# Editing a minibinder against a bacterial acyltransferase

Our target is a bacterial acyltransferase, or possibly one domain of it: MGPISIGSGTLITGYVSVTDIEHAYHAIDVPILEQPSVWKETRIGRNCFLGMGARVQAGTILGDGCIVGANAVVRGEFPPYSVIVGAPGRVVKRYTPESGTWQRVASTHSIESSS

We start from this 67-residue minibinder: SNPYFILPAGNSEEEIDRFISQLKGLSSEELRSLRDVVRRYLAVMDGDSDEVRRARQILARMEEMLQ

The two are predicted to dock like this:
């Protein structure tokens, strides 16, 4: 397998795509399909779970133990033991193997007191 | 041997059995590692979608194999 690697123990569900090529978009006066293809290494770590319909785009580096939610569109680098959801994919939780717990990433889930 | 595993898209007993049969060559340590992947998924993606139900069915079969 050329520039795509998938680590041991990773579970991939149905309708998942993993790509290592995309067309360049920098020449705006040339149709996308006529632009040259660009090879990008795509690395998926060990013991990941790729949910149904997930799209792992070219050049993605997914650390060990990541969980990709159903239909997520994943591009870029993600640290190990991340839960990634949405399009575009965002890390919403990190798993701490030593404690066996999921911890919310410091992000948008703040609860405001009402009344 | 495959370094990764592809889960079936459907929940039929036949599809689940086919997936489970792929696991028979694994050591207990390897099987526990894979079971833990499914456990982590279920800890986060709780609900009743077809994907979650399939993961629960597979987990139950893995736990049975580890006994």
């Amino acid at each position: 397998m050329g520039p795509i690697s998938i680590g041991s123990g990773t579970l991939i569900t149905g309708y998942v795509s993993v790509t290592d090529i995309e067309h360049a978009y920098h020449a705006i006066d040339v149709p996308i399909l006529e632009q040259p293809s660009v090879w990008k290494e795509t690395r998926i770590g060990r013991n990941c779970f790729l949910g149904m319909g997930a799209r792992v785009q070219a050049g993605t580096i997914l650390g060990d133990g990541c969980i990709v939610g159903a239909n997520a569109v994943v591009r870029g680098e993600f640290p190990p033991y991340s839960v990634i959801v949405g399009a575009p994919g965002r890390v919403v939780k990190r798993y701490t193997p030593e404690s066996g717990t999921w911890q919310r990433v410091a992000s948008t889930h703040s609860i405001e007191s009402s009344s | 041997s495959n370094p990764y595993f592809i889960l079936p898209a459907g929940n039929s007993e036949e599809e689940i059995d086919r997936f489970i049969s792929q696991l028979k060559g694994l050591s207990s340590e390897e099987l526990r590692s894979l079971r833990d992947v499914v456990r982590r998924y279920l800890a986060v993606m709780d609900g009743d979608s077809d994907e979650v139900r399939r993961a629960r069915q597979i987990l139950a079969r893995m736990e049975e194999m580890l006994q």

The site is a stretch of target strands and loops. A short binder strand pairs with target T10 and I12, the binder's second helix lies across L11, F49 and W102, and its third reaches toward M52. All structures and binding effects here are computed, not measured.

A script chooses the edits, each time modifying the best design so far, which we call the baseline.

## 1. A9T and L34Y

The first design combines A9T and L34Y and is predicted to boost binding. In a binder loop, A9 touches only target Y15, while threonine also reaches G14 and M52. On the second helix, Y34 keeps leucine's contacts with target G9 and L11 and adds a hydrogen bond to the G9 backbone, although that bond does not persist in later models.

Binder L7 also gains a backbone hydrogen bond to target G14, and binder I6 and L7 now touch target I12. Either edit could be responsible, and we carry both forward.

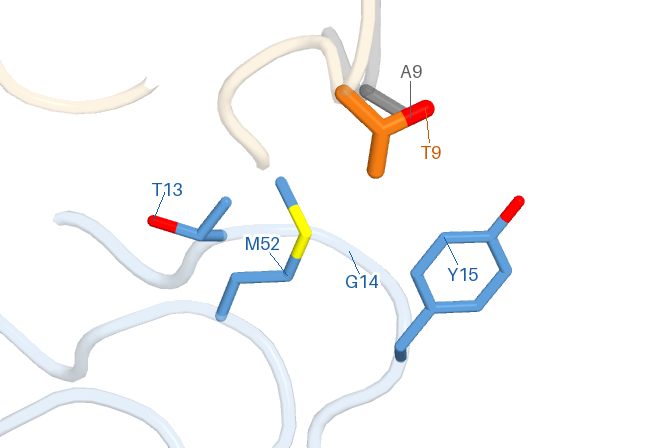
A9T beside target T13, G14, Y15 and M52, with the old side chain gray, the new one orange and target residues blue. Only one of the repeated predictions is pictured each time, with dashes for its possible hydrogen bonds; only those that persist from model to model count as bonds in the text.

## 2. R40Q

Next comes R40Q, which outperforms the baseline in silico. On the second helix, arginine rests against target W102 and hydrogen-bonds to the backbone of N47. Glutamine gives up that bond, stays against W102 and hydrogen-bonds to the tryptophan itself. A shorter, neutral amide may simply suit this neighbor better. Q40 joins the baseline.

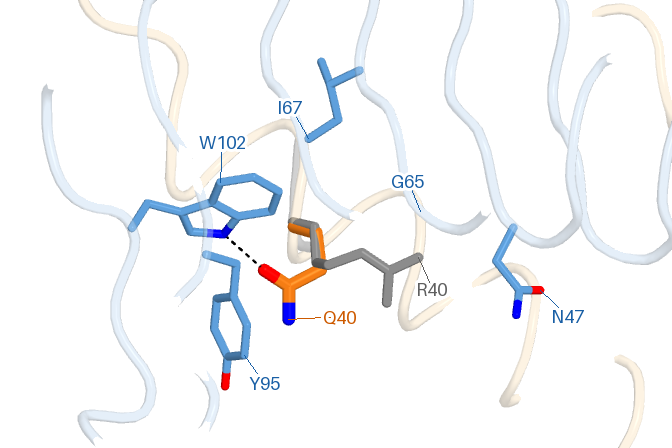
R40Q with target N47, G65, I67, Y95 and W102.

## 3. I6R and V37I

With I6R and V37I, the design scores far below the baseline. Binder I6 normally meets target I12, and V37 sits among target L11, N47 and F49. The edited binder cannot be placed reliably, so we have no new contacts to read. A charge beside a hydrophobic residue could be the trouble, as could extra bulk at 37.

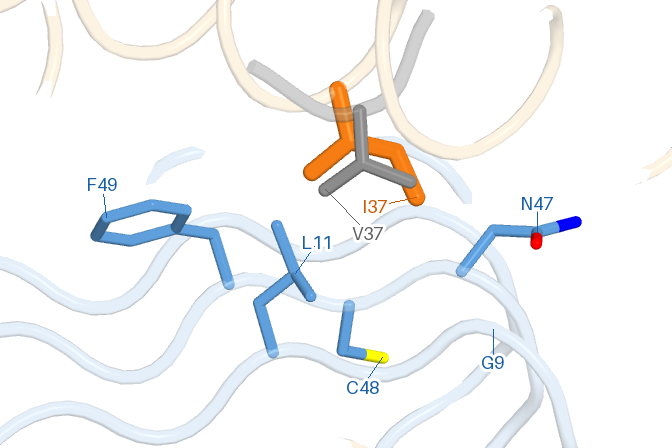
V37I among target G9, L11, N47, C48 and F49.

## 4. F5R and R53L

F5R with R53L is predicted to be harmless, though no improvement. Binder position 5 holds target T10 and I12 through backbone hydrogen bonds, which arginine makes just as phenylalanine does. Position 53, on the third helix, has no lasting target contact with either side chain. We keep the baseline.

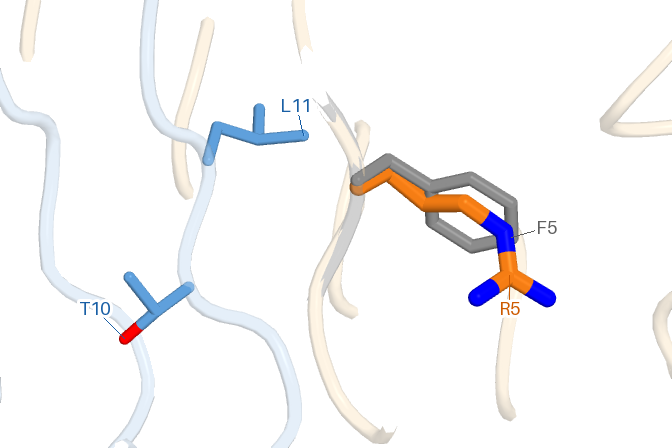
F5R next to target T10 and L11.

## 5. V38I and Y41F

Two conservative edits on the second helix, V38I and Y41F, are predicted to diminish binding sharply. Isoleucine turns a glancing touch with target L11 into a real contact, and phenylalanine meets target F49 as tyrosine does.

Farther away, though, binder I6 and L7 lose their side-chain contacts with target I12, and L7 loses its bond to G14. Added bulk or the missing hydroxyl may shift how the binder sits, but we cannot separate the two.

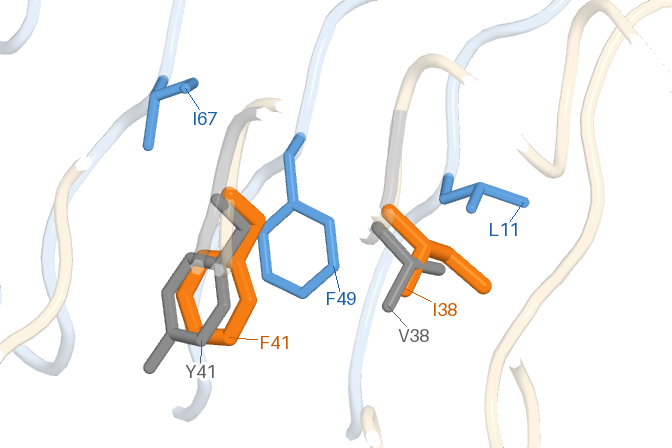
Y41F and V38I with target L11, F49 and I67.

## 6. L7M and Y34L

Now take L7M and Y34L, which together underperform in silico. Methionine keeps leucine's contacts with target L11, T13 and F49, but loses the side-chain contact with I12 and the backbone bond to G14. Binder T9 also leaves target G14 and Y15. Leucine at 34 touches the same residues as tyrosine, so the visible losses cluster around the strand's end, though either edit could cause them.

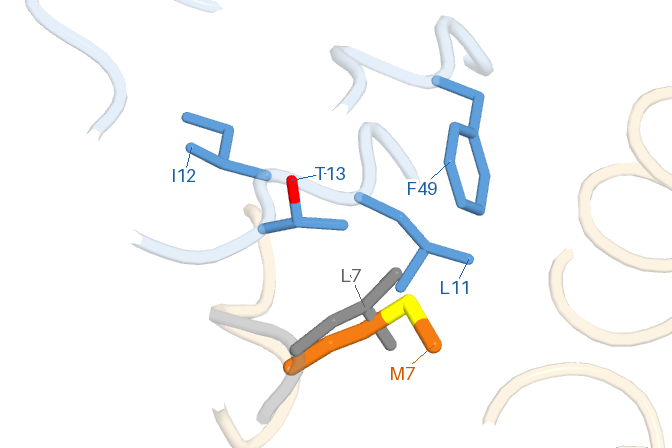
L7M against target L11, I12, T13 and F49.

## 7. Y4A

On its own, Y4A is predicted to be very harmful. The binder's tyrosine spans target I6, T10 and I12, whereas alanine reaches only I12. Binder P3 also loses its backbone bond to target G9, and binder I6 and L7 slip off I12. The ring seems both to cover this patch and to steady the strand.

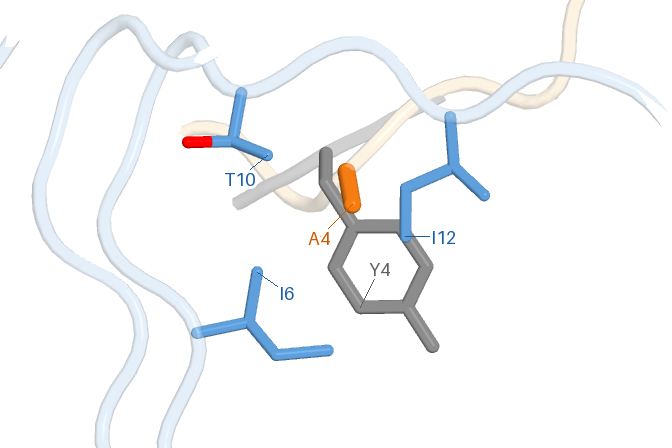
Y4A beside target I6, T10 and I12.

## 8. Y4N

At the same position, Y4N scores below the baseline. Asparagine replaces the ring's contacts with hydrogen bonds to the backbone of target G7 and T10. Meanwhile, the backbone bonds from binder P3 to target G9 and from binder F5 to target T10 disappear. New polar contacts apparently do not repay the lost coverage and strand pairing.

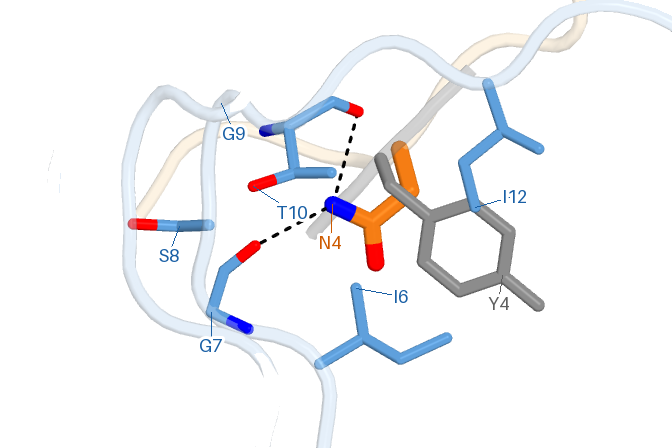
Y4N with target I6, G7, S8, G9, T10 and I12.

## 9. F5L and V37H

The design carrying F5L and V37H falls far below the baseline in silico. No trustworthy bound arrangement emerges, so we cannot tell what becomes of F5's backbone bonds or V37's contacts with target L11, N47 and F49.

Since position 5 has tolerated arginine, suspicion falls on the larger, more polar histidine. Both designs that enlarge V37 fare very poorly, but each contains a second edit.

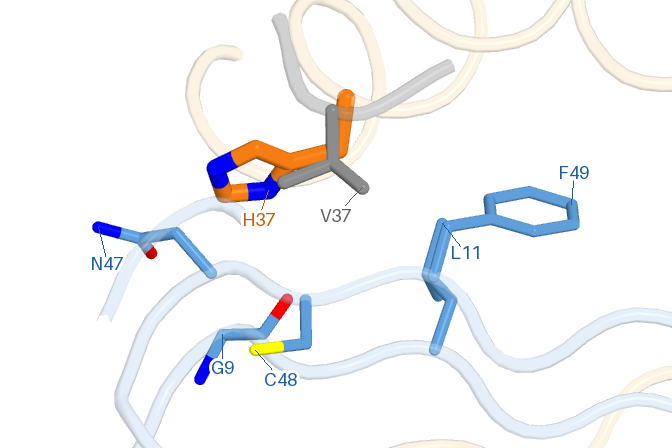
V37H among target G9, L11, N47, C48 and F49.

## 10. P3D and Y41M

P3D and Y41M leave predicted binding about unchanged. In the loop before the binder's strand, aspartate preserves proline's backbone bond to target G9. Methionine takes over tyrosine's contact with target F49, suggesting that a long, flexible hydrophobic side chain can substitute for the ring. The baseline stands.

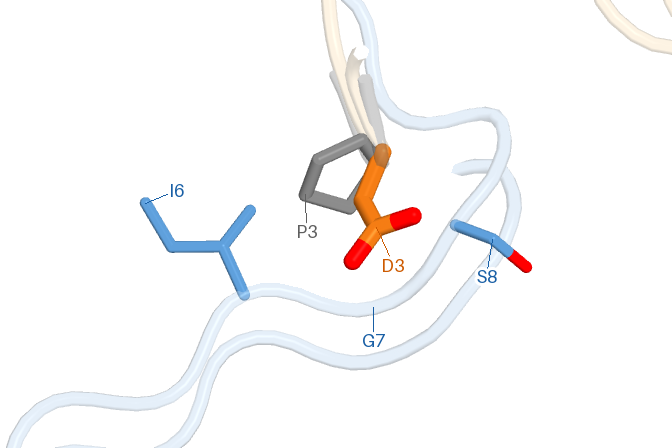
P3D near target I6, G7 and S8.

## 11. I6L

The single edit I6L is predicted to diminish binding. Both side chains touch target I12, so the contacts do not explain the drop. One possibility is that isoleucine, which branches close to the backbone, favors the strand shape more than leucine does.

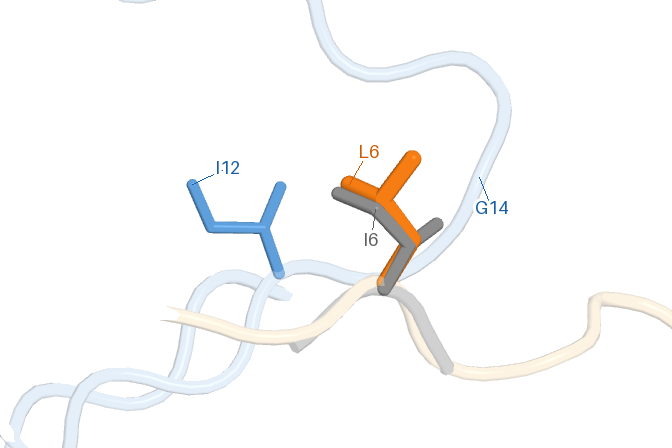
I6L beside target I12 and G14.

## 12. Y41V and E51I

Here we have Y41V and E51I, a pair predicted to be strongly harmful. Valine still touches target F49. On the third helix, E51 lies against target G51 and hydrogen-bonds to the M52 backbone; isoleucine loses both interactions and meets F49 instead.

Binder L7's bond to target G14 and binder T9's contact with M52 also go. Losing a polar anchor is a plausible cause, though shrinking position 41 may contribute.

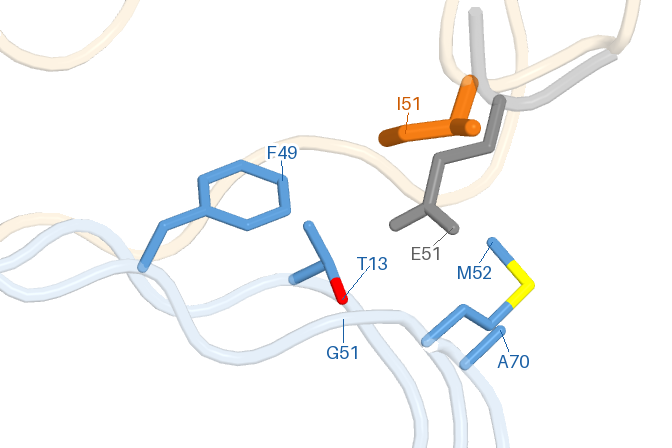
E51I with target T13, F49, G51, M52 and A70.

## 13. P3E and Y34F

When P3E accompanies Y34F, the design underperforms in silico. Glutamate keeps the backbone bond to target G9, and phenylalanine keeps the contacts with G9 and L11. Yet binder I6 and L7 again lose side-chain contact with target I12, and L7's bond to G14 breaks. Both designs that replace Y34 lose that bond, which suggests a role for tyrosine without isolating it.

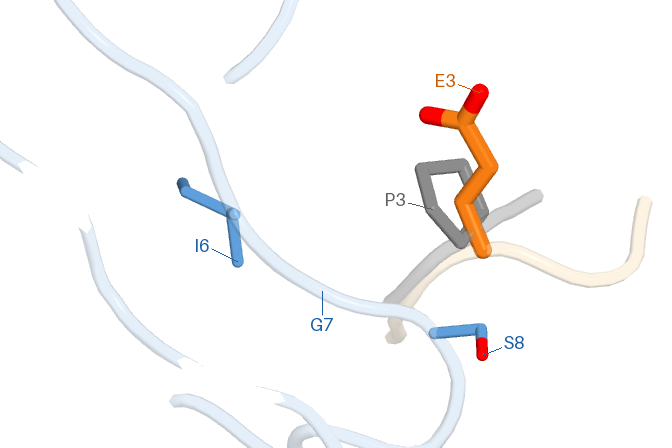
P3E near target I6, G7 and S8.

## 14. Y4M

Y4M is predicted to be harmful. Methionine reaches target I6 and I12 but misses T10. The backbone bonds from binder P3 to target G9 and from F5 to T10 vanish, as does Q40's hydrogen bond to target W102. Taken with alanine and asparagine, this suggests that the patch wants tyrosine's broad, rigid shape as well as hydrophobic cover.

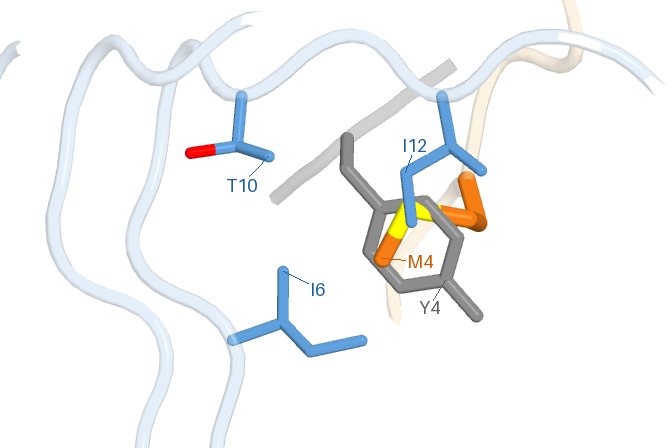
Y4M against target I6, T10 and I12.

## 15. P3N and V44A

Combining P3N and V44A gives a design that scores above the baseline. Asparagine keeps the backbone bond to target G9 and adds a contact with S8. On the second helix, alanine gives up valine's contacts with target I67 and V83, while still touching W102 and bonding through its backbone to K93.

Around it, binder Y41 now reaches target I67, Q40 gains a backbone hydrogen bond to W102, and binder D46 forms a salt bridge with K93. The smaller side chain may let the helix settle closer, but the credit belongs to the pair. Both edits enter the baseline.

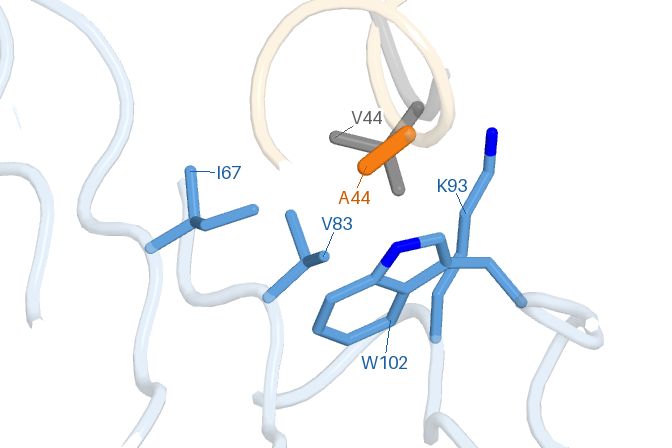
V44A with target I67, V83, K93 and W102.

## 16. N3S and F5Y

N3S and F5Y make little difference to predicted binding. Serine drops the contact with target S8 but keeps the backbone bond to G9, and tyrosine preserves the pairing with T10 and I12. Both positions seem to work mainly through their backbones, and we retain the baseline.

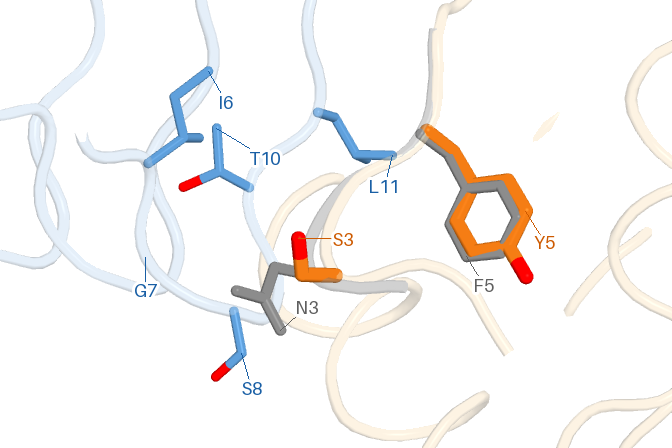
N3S and F5Y beside target I6, G7, S8, T10 and L11.

## What this target wants

The best is design 15, which carries P3N, A9T, L34Y, R40Q and V44A. It scores far above the start and has a confidently predicted interface: SNNYFILPTGNSEEEIDRFISQLKGLSSEELRSYRDVVRQYLAAMDGDSDEVRRARQILARMEEMLQ

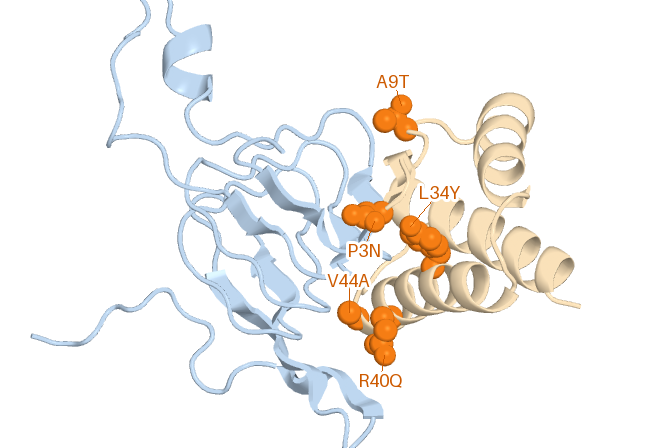
The final complex, with the target pale blue, the binder pale orange and side chains that differ from the start as orange spheres.

The predictions favor a well-paired binder strand along target G9 to G14. Keep tyrosine at binder position 4 to cover target I6, T10 and I12, and isoleucine at 6. Leucine at 7 and threonine at 9 are also favored, on evidence from paired edits. Positions 3 and 5 allow more variety.

On the second helix, the models favor a neutral amide at 40 for target W102. Less directly, they support tyrosine at 34, compact valines at 37 and 38, a sizeable hydrophobic side chain at 41 against target F49, and a small one at 44. Binder D46 and E51 supply polar anchors to target K93 and the M52 backbone.

The predictions argue against removing the ring at 4 and, more tentatively, against a charge at 6, added bulk at 37 or 38, or a hydrophobic residue at 51. Watch the strand even when an edit lies elsewhere, because weaker predicted binding often comes with lost backbone pairing.